Scientist: The target is a ubiquitin-like domain-containing protein from Cryptosporidium, with this sequence: MCEKKGLNLPPKNEELKREEKESMQGESLTLRLHFRDGEECMEEIAVKSSTEVGFVKLQVAGLKGVSAKYIKLFHNGKEMINPMSLCDHVGVSPPTADLDVYICKRDT

The starting design is a 75-residue minibinder: SGEDEEKIKFLTLMYEQREVTIRVFRKLARSGSEEAERIRRRWLRRKRRSYEFARRKNLDPKIIRLLEELIRILQ

A model of the two together, with the target as the first chain:
């Protein structure tokens, strides 16, 4: 039977909690972030392979002092979309991965 | 509380880009591969937890409604 977690009605919490923990414990992944706008530089951040792209943008936002909504991430020329996990992208896997980062509008 | 602030920022970003997010969720729901099924289950679990968090913290109703829609798309 599909494990449907209806809005506040999940009956089998124990097995689902274990499955969730296992699926959230992705392998460690070092991202090499190549900033391609203005001053080119590279930064490294530690994440999990299961980390969502949107959280990566939030980390970059903090690092660069900009709003995350202006950040775009690319791998091999393809834009990475916020709800995807890093590991959902072909070629993005431990131990390291290289991403291109663009900041479309600069804020202070 | 710092973790809560990051979750709220993430959900706000998701809402700001809701049209793309919904499109991606619908595309995933229409896929039939074994890989898509594993991804679907993972995303569904994550959005259910986000929904519980958004309800508990009484976040913007627009965010809560988006989460309901995303869950409905994948279940």
């Amino acid at each position: 039977m599909c494990e449907k977690k209806g809005l506040n009605l999940p009956p089998k919490n124990e097995e689902l909690k274990r499955e969730e923990k296992e699926s959230m414990q992705g392998e460690s992944l070092t991202l090499r972030l190549h900033f391609r706008d203005g001053e080119e530089c590279m930064e490294e951040i530690a994440v999990k392979s299961s980390t969502e792209v949107g959280f990566v943008k939030l980390q970059v936002a903090g690092l660069k002092g900009v709003s995350a909504k202006y950040i775009k991430l690319f791998h091999n020329g393809k834009e990475m979309i916020n709800p995807m996990s890093l590991c959902d992208h072909v070629g993005v896997s431990p131990p390291t991965a290289d991403l291109d980062v663009y900041i479309c509008k600069r804020d202070t | 509380s710092g973790e809560d602030e990051e979750k709220i920022k993430f959900l706000t970003l998701m809402y700001e880009q809701r049209e793309v997010t919904i499109r991606v969720f619908r595309k995933l729901a229409r896929s039939g591969s074994e890989e898509a099924e594993r991804i679907r289950r993972r995303w569904l679990r994550r959005k259910r937890r986000s929904y519980e968090f958004a309800r508990r913290k009484n976040l913007d109703p627009k965010i809560i409604r988006l989460l309901e829609e995303l869950i409905r798309i994948l279940q």

How does it sit on the target?

Colleague: All the structures and binding effects here are computed predictions, not experimental findings. The binder uses its first two helices. On helix 1, K9 and F10 lie against a target helix carrying G54, F55 and L58, while L13 reaches target A68, K69 and N82. Binder Q17 hydrogen-bonds to N82, and V24 and F25 cover I81 and P83 in the same target loop. From helix 2, W43 rests on target P83 and M84, and R42 and K47 form salt bridges with target D88 and E52, respectively.

Scientist: What does the binder substitution F10L do?

Colleague: The mutant is a poorer predicted binder than the start. F10 spreads over target E52, G54, F55 and L58, and with leucine there is no reliable placement of the binder. Leucine is still hydrophobic, so the broad aromatic face may be what this patch needs.

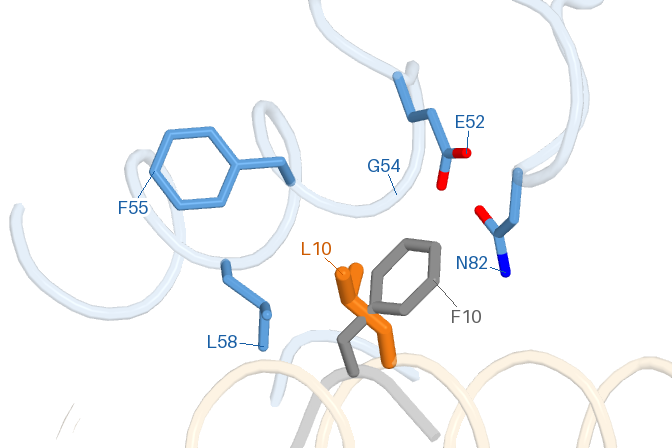
F10L is shown with the old side chain in gray, the new one in orange, and target E52, G54, F55, L58 and N82 in blue. Throughout, dashed lines are the polar contacts of just the one model drawn; the text goes by what most predictions agree on, which may be fewer bonds.

Scientist: And E6L, a turn earlier on helix 1?

Colleague: Computed binding goes up. The glutamate only grazes target F55 and L58, whereas leucine settles against both. A nonpolar side chain probably suits these hydrophobic neighbors better than a charge does. This mutant becomes the best design so far.

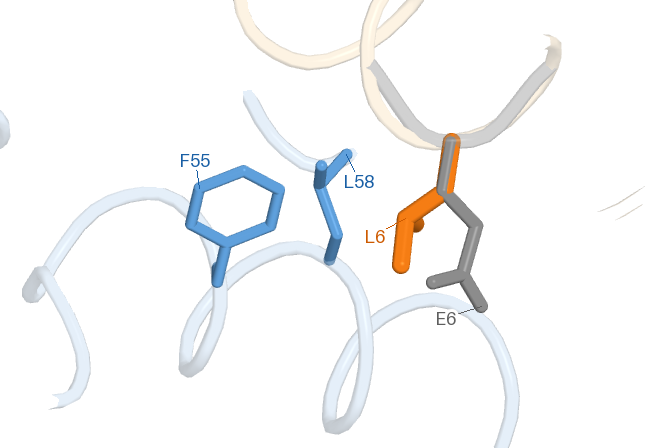
E6L beside target F55 and L58, with the old binder laid onto the new pose.

Scientist: With L6 in place, what about L13S together with V20F?

Colleague: Predicted affinity falls, so neither is kept. Serine gives up the leucine's hold on target A68, K69 and N82, although F20 meets target I81 more fully than valine does. The binder shifts, gaining helix 2 contacts with target C87 and D88, but its L6 leaves target L58 and its F25 leaves target P83. Losing L13 is a plausible cause, though the pair doesn't isolate it.

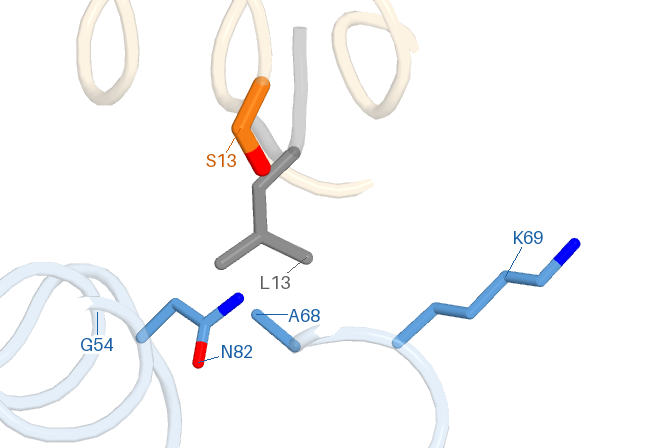
L13S with target G54, A68, K69 and N82.

Scientist: Suppose L13K is paired with R38K.

Colleague: That mutant is expected to be a far weaker binder, and its pose is uncertain. R38, on helix 2, has no lasting contact with the target, so suspicion falls on position 13. Lysine there would bring a positive charge to a packed site beside target K69.

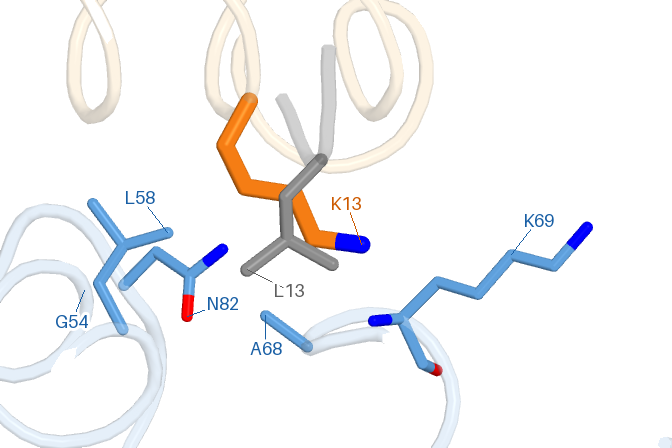
L13K with target G54, L58, A68, K69 and N82.

Scientist: How does K9Y fare?

Colleague: It is predicted to be severely damaging. Binder K9 lies against target L58, presumably using the hydrocarbon part of its flexible chain. A rigid ring may not fit there, but the mutant has no trustworthy pose to confirm that.

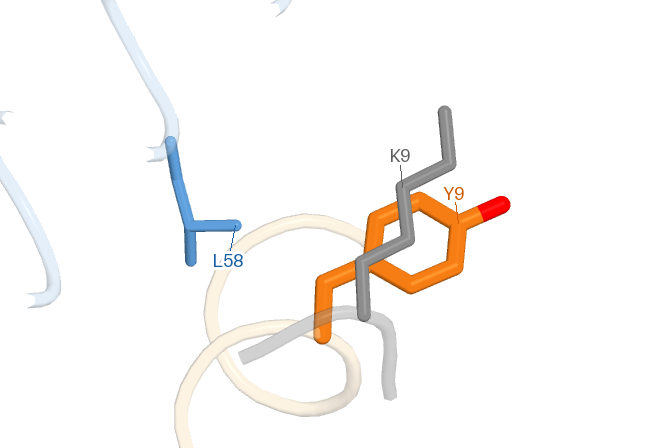
K9Y next to target L58.

Scientist: Over on helix 2, what happens with W43M?

Colleague: Predicted affinity rises sharply. Tryptophan contacts target P83 and M84, while methionine keeps P83, and binder Q17 gains a hydrogen bond to the backbone of target N82. The slimmer, flexible side chain may let the binder seat better on this loop, even though it touches less itself. The best design so far now carries E6L and W43M.

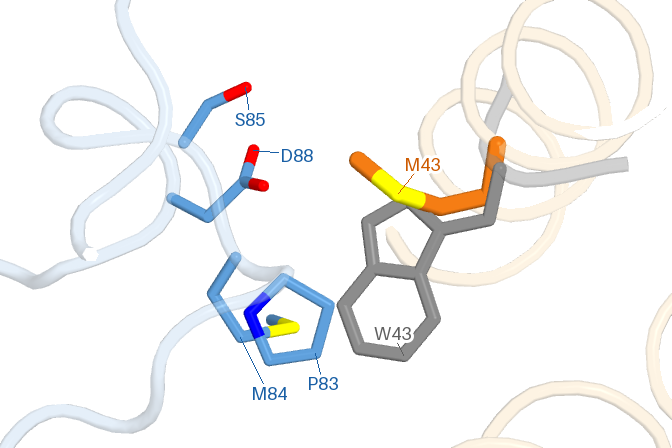
W43M with target P83, M84, S85 and D88.

Scientist: What does F10R do on that background?

Colleague: Computed binding goes down. In this design F10 covers target E52, G54, F55 and N82. Arginine trades that packing for a salt bridge with E52, and binder Q17 picks up a hydrogen bond to the backbone of target M80. Those polar gains apparently don't repay the loss of the ring.

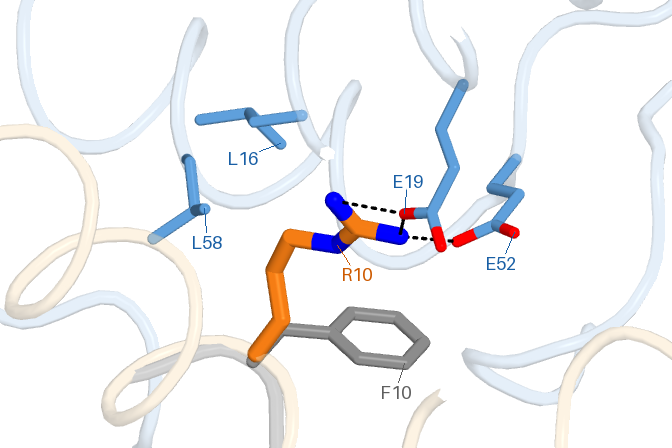
F10R with target L16, E19, E52 and L58, the old binder laid onto the new pose.

Scientist: And reversing a charge with R42E?

Colleague: It gives a poorer predicted binder. The salt bridge from helix 2 to target D88 disappears, and a glutamate now sits near that aspartate. Attraction most likely turns into repulsion, and R42 stays.

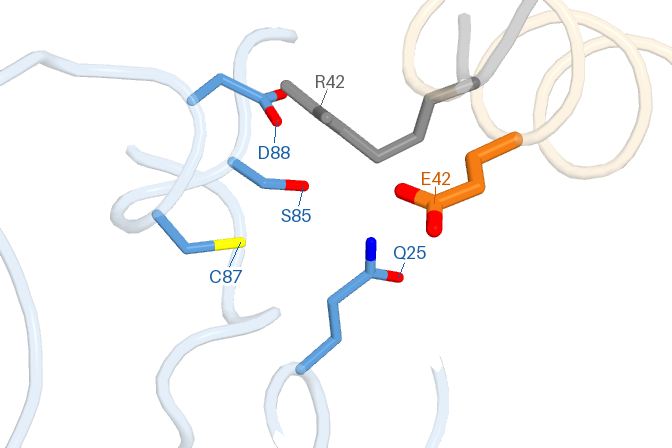
R42E with target Q25, S85, C87 and D88.

Scientist: What about Q17N with T21I, on successive turns of helix 1?

Colleague: Predicted affinity falls steeply. Q17 hydrogen-bonds to both the side chain and the backbone of target N82, but asparagine, a carbon shorter, hardly reaches it. Isoleucine meets target P83 more closely than threonine does. The lost hydrogen bonds look like the cause, although the two substitutions aren't separated.

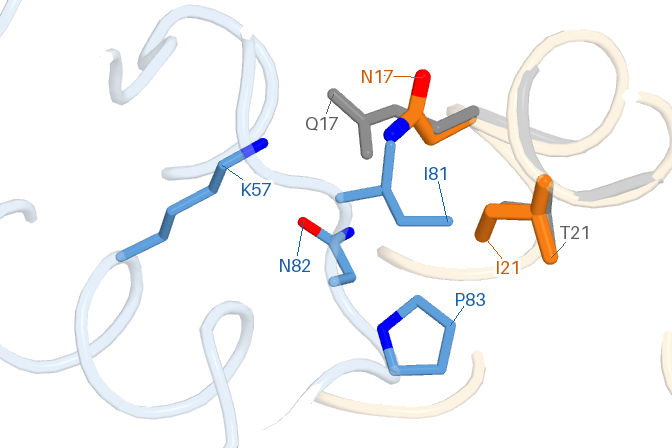
Q17N and T21I with target K57, I81, N82 and P83, the old binder laid onto the new pose.

Scientist: What does L13E do by itself?

Colleague: It is predicted to be highly damaging. Leucine here nestles among target G54, K57, A68, K69 and N82, while glutamate only skims A68 and K69. Nearby lysines don't necessarily make a site welcoming to an acid. Taken with the serine and lysine mutants, this suggests that the position needs hydrophobic bulk.

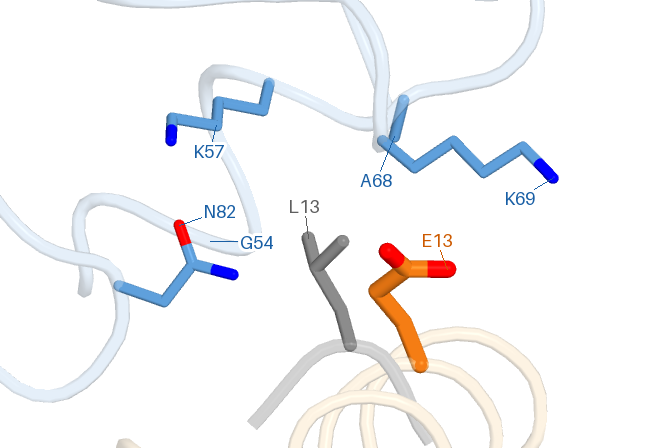
L13E with target G54, K57, A68, K69 and N82.

Scientist: And the same residue at position 10, F10E?

Colleague: The mutant is expected to be a weaker binder. Glutamate still touches target F55, but loses the ring's other packing and puts a negative charge near target E52. Binder M14 and K47 gain contacts with target P83, seemingly too little to compensate.

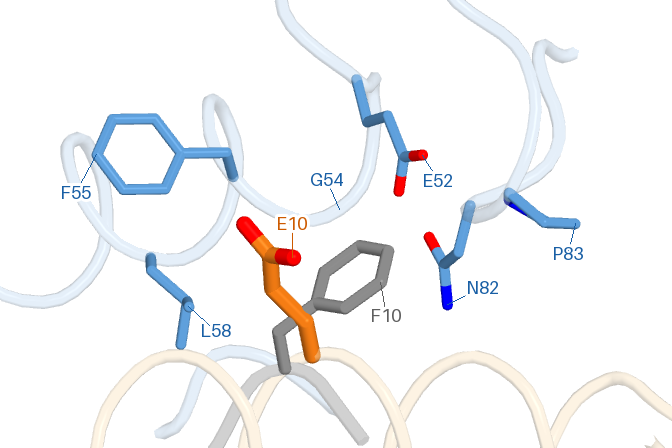
F10E with target E52, G54, F55, L58, N82 and P83.

Scientist: Farther along helix 1, how does F25R do?

Colleague: Computed binding goes down a long way. Phenylalanine rests on target P83, a common pairing of aromatic and proline rings, whereas arginine finds no stable partner. The binder shifts, bringing its V20 onto P83 but pulling its L13 away from target G54, A68 and K69. F25 may therefore help position the whole helix.

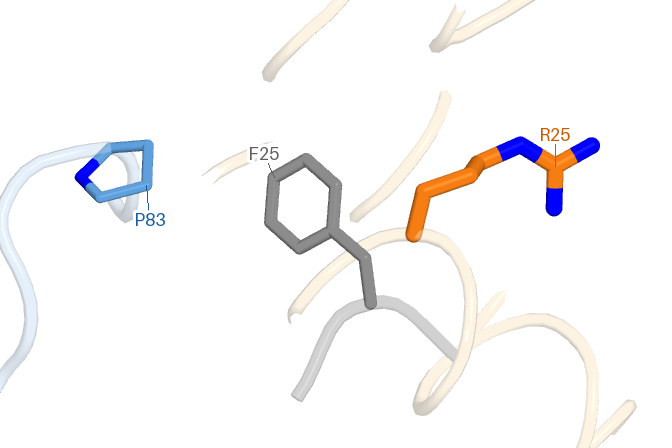
F25R next to target P83.

Scientist: What if V20F comes with I39L?

Colleague: This is a better predicted binder. Valine touches target I81, and the larger phenylalanine extends to target E79 as well. On helix 2, leucine lies against target D88 just as isoleucine does. The pose adjusts, and binder F10 gains target P83. Wider coverage of the loop may help, but neither substitution can take the credit alone. Both join E6L and W43M in the best design so far.

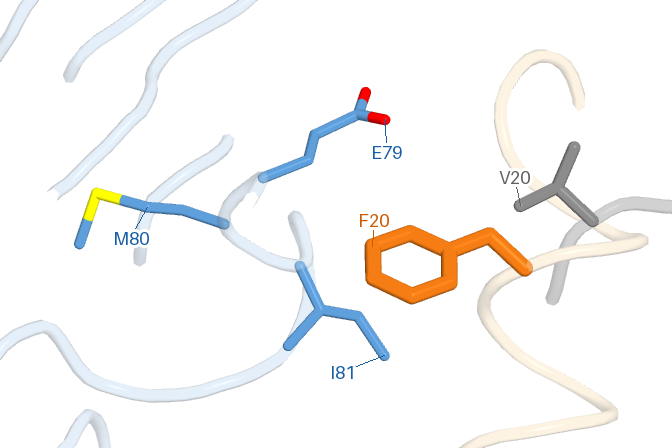
V20F with target E79, M80 and I81.

Scientist: From there, what about L6F plus M14R?

Colleague: Predicted affinity drops greatly, and the binder can't be placed with confidence. Beforehand, L6 only brushes target F55 and L58, and M14 only brushes target N82 and P83. Such light contacts don't explain so large a loss. Added bulk, added charge or both could be responsible.

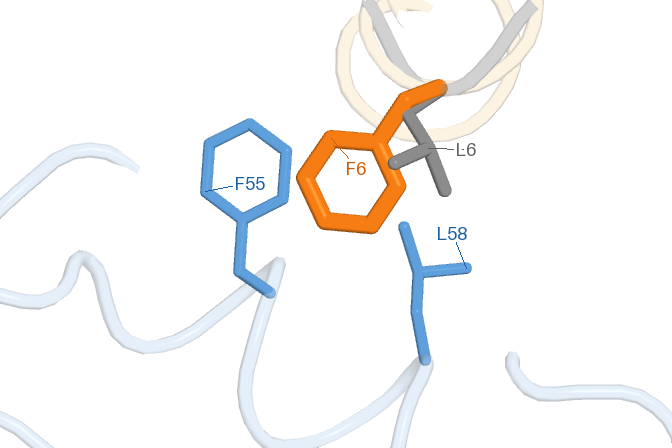
L6F beside target F55 and L58, with the mutant laid onto the earlier design's pose.

Scientist: How about L28R?

Colleague: It makes a much poorer predicted binder, again without a dependable pose. This helix 1 leucine makes only glancing contact with target M84, so direct contacts say little. It might support the binder's own fold, or arginine might be unwelcome near that methionine.

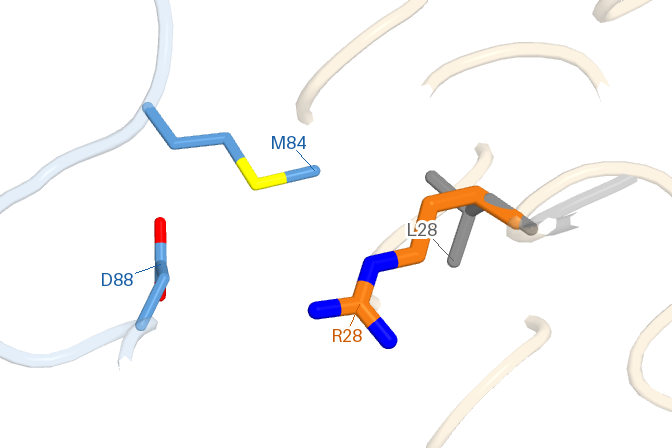
L28R beside target M84 and D88, with the mutant laid onto the earlier design's pose.

Scientist: What comes of K47M, on helix 2?

Colleague: It is predicted to be advantageous. By now K47 lacks its starting salt bridge, and lysine and methionine alike scarcely reach target P83. The differences lie elsewhere: binder M14 meets target N82, and binder Q17 gains hydrogen bonds to target K57 and the backbone of K69, while binder F10 loses P83. The benefit seems indirect. K47M is carried into the best design so far.

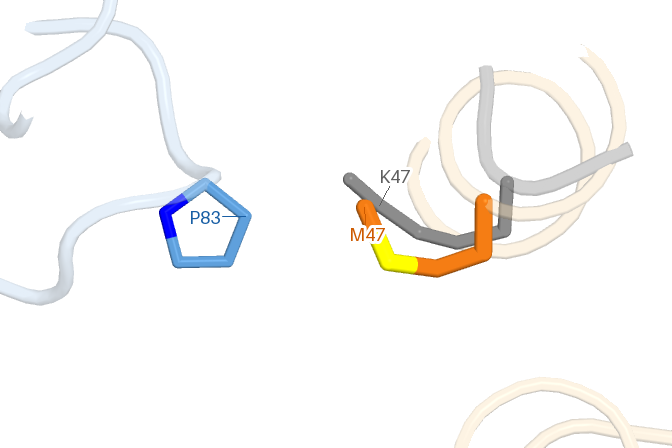
K47M next to target P83.

Scientist: And adding a hydroxyl with F10Y?

Colleague: Computed binding stays about level. Tyrosine keeps the packing against target E52, G54 and F55 and adds a hydrogen bond to E52. However, both it and binder M14 lose contact with target N82, and binder T21 leaves target I81. Set against leucine, arginine and glutamate, this points to the aromatic ring as the useful feature. F10 stays.

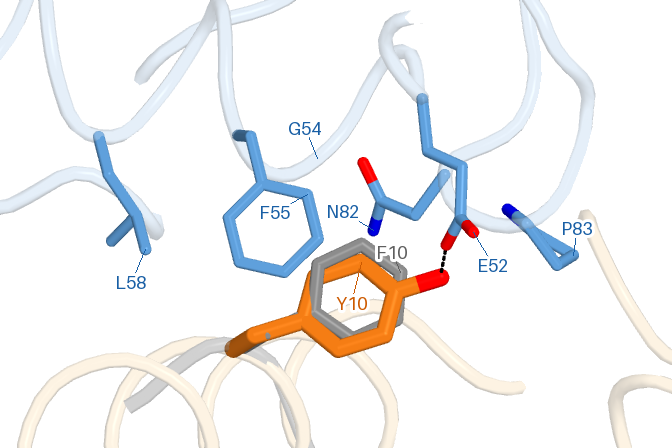
F10Y with target E52, G54, F55, L58, N82 and P83.

Scientist: What happens with F20P and R72E together?

Colleague: The pair is predicted to be tolerated, with no real gain, and isn't kept. Proline retains target E79, but positions 20 and 21 of the binder both lose target I81. Position 72, on helix 3, makes no consistent target contact either way. Proline usually strains a helix, and the contacts don't explain why no cost appears here.

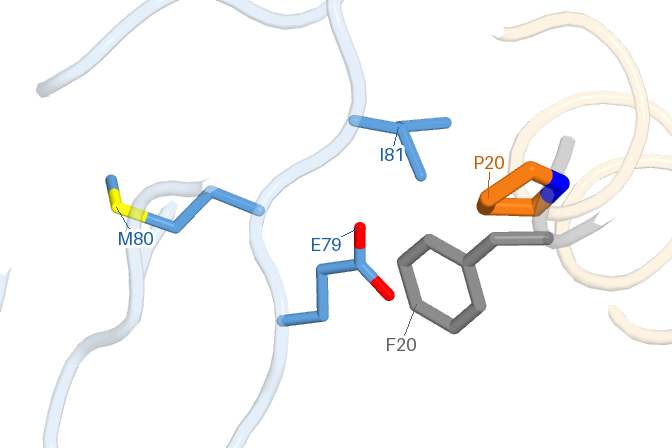
F20P with target E79, M80 and I81.

Scientist: And L39K?

Colleague: Predicted affinity is essentially unchanged, so L39 remains. Leucine leans on target M84 and D88, while lysine instead hydrogen-bonds to the backbone of D88. One kind of contact may roughly offset the other.

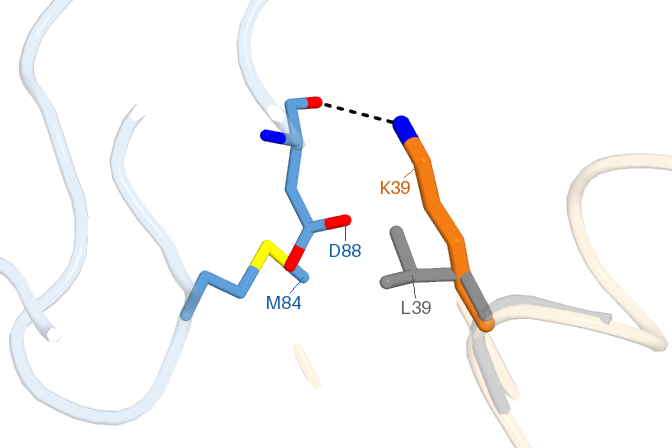
L39K with target M84 and D88.

Scientist: Which design is best overall?

Colleague: The one carrying E6L, V20F, I39L, W43M and K47M. It is a far better predicted binder than the start, with a confidently modelled interface. Its sequence is: SGEDELKIKFLTLMYEQREFTIRVFRKLARSGSEEAERLRRRMLRRMRRSYEFARRKNLDPKIIRLLEELIRILQ

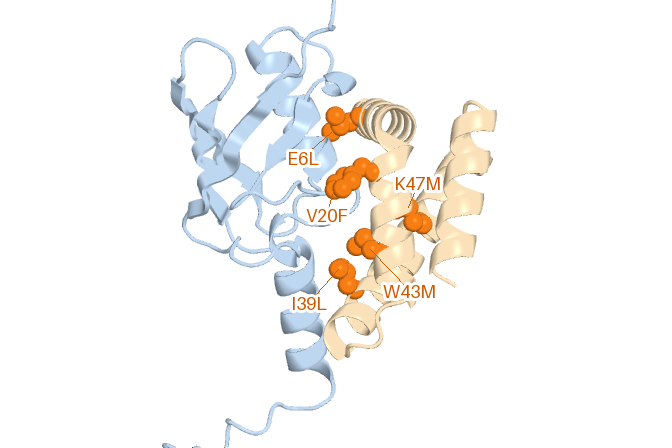
The whole final complex, with the target in pale blue, the binder in pale orange, and side chains that differ from the start as orange spheres.

Scientist: So what does this target want from a binder?

Colleague: The predictions favor a largely hydrophobic face on helix 1 around a well-placed polar residue. That means an aromatic ring at binder position 10 over target G54 and F55, leucine at 13 against target A68 and K69, and phenylalanine at 25 on target P83, helped by leucine at 6 near target F55. In the middle, glutamine at 17 has the reach to hydrogen-bond with target K57, N82 and the backbone of K69 and I71.

On helix 2, they favor methionine over tryptophan at 43, beside target P83 and M84, arginine at 42 opposite target D88, and methionine over lysine at 47. Binder positions 20 and 39 look more permissive, although phenylalanine and leucine there help as a pair.

They argue against putting a charge at binder positions 10, 13, 25 or 28, placing an acid opposite target E52 or D88, replacing binder K9 with tyrosine and, probably, shortening Q17.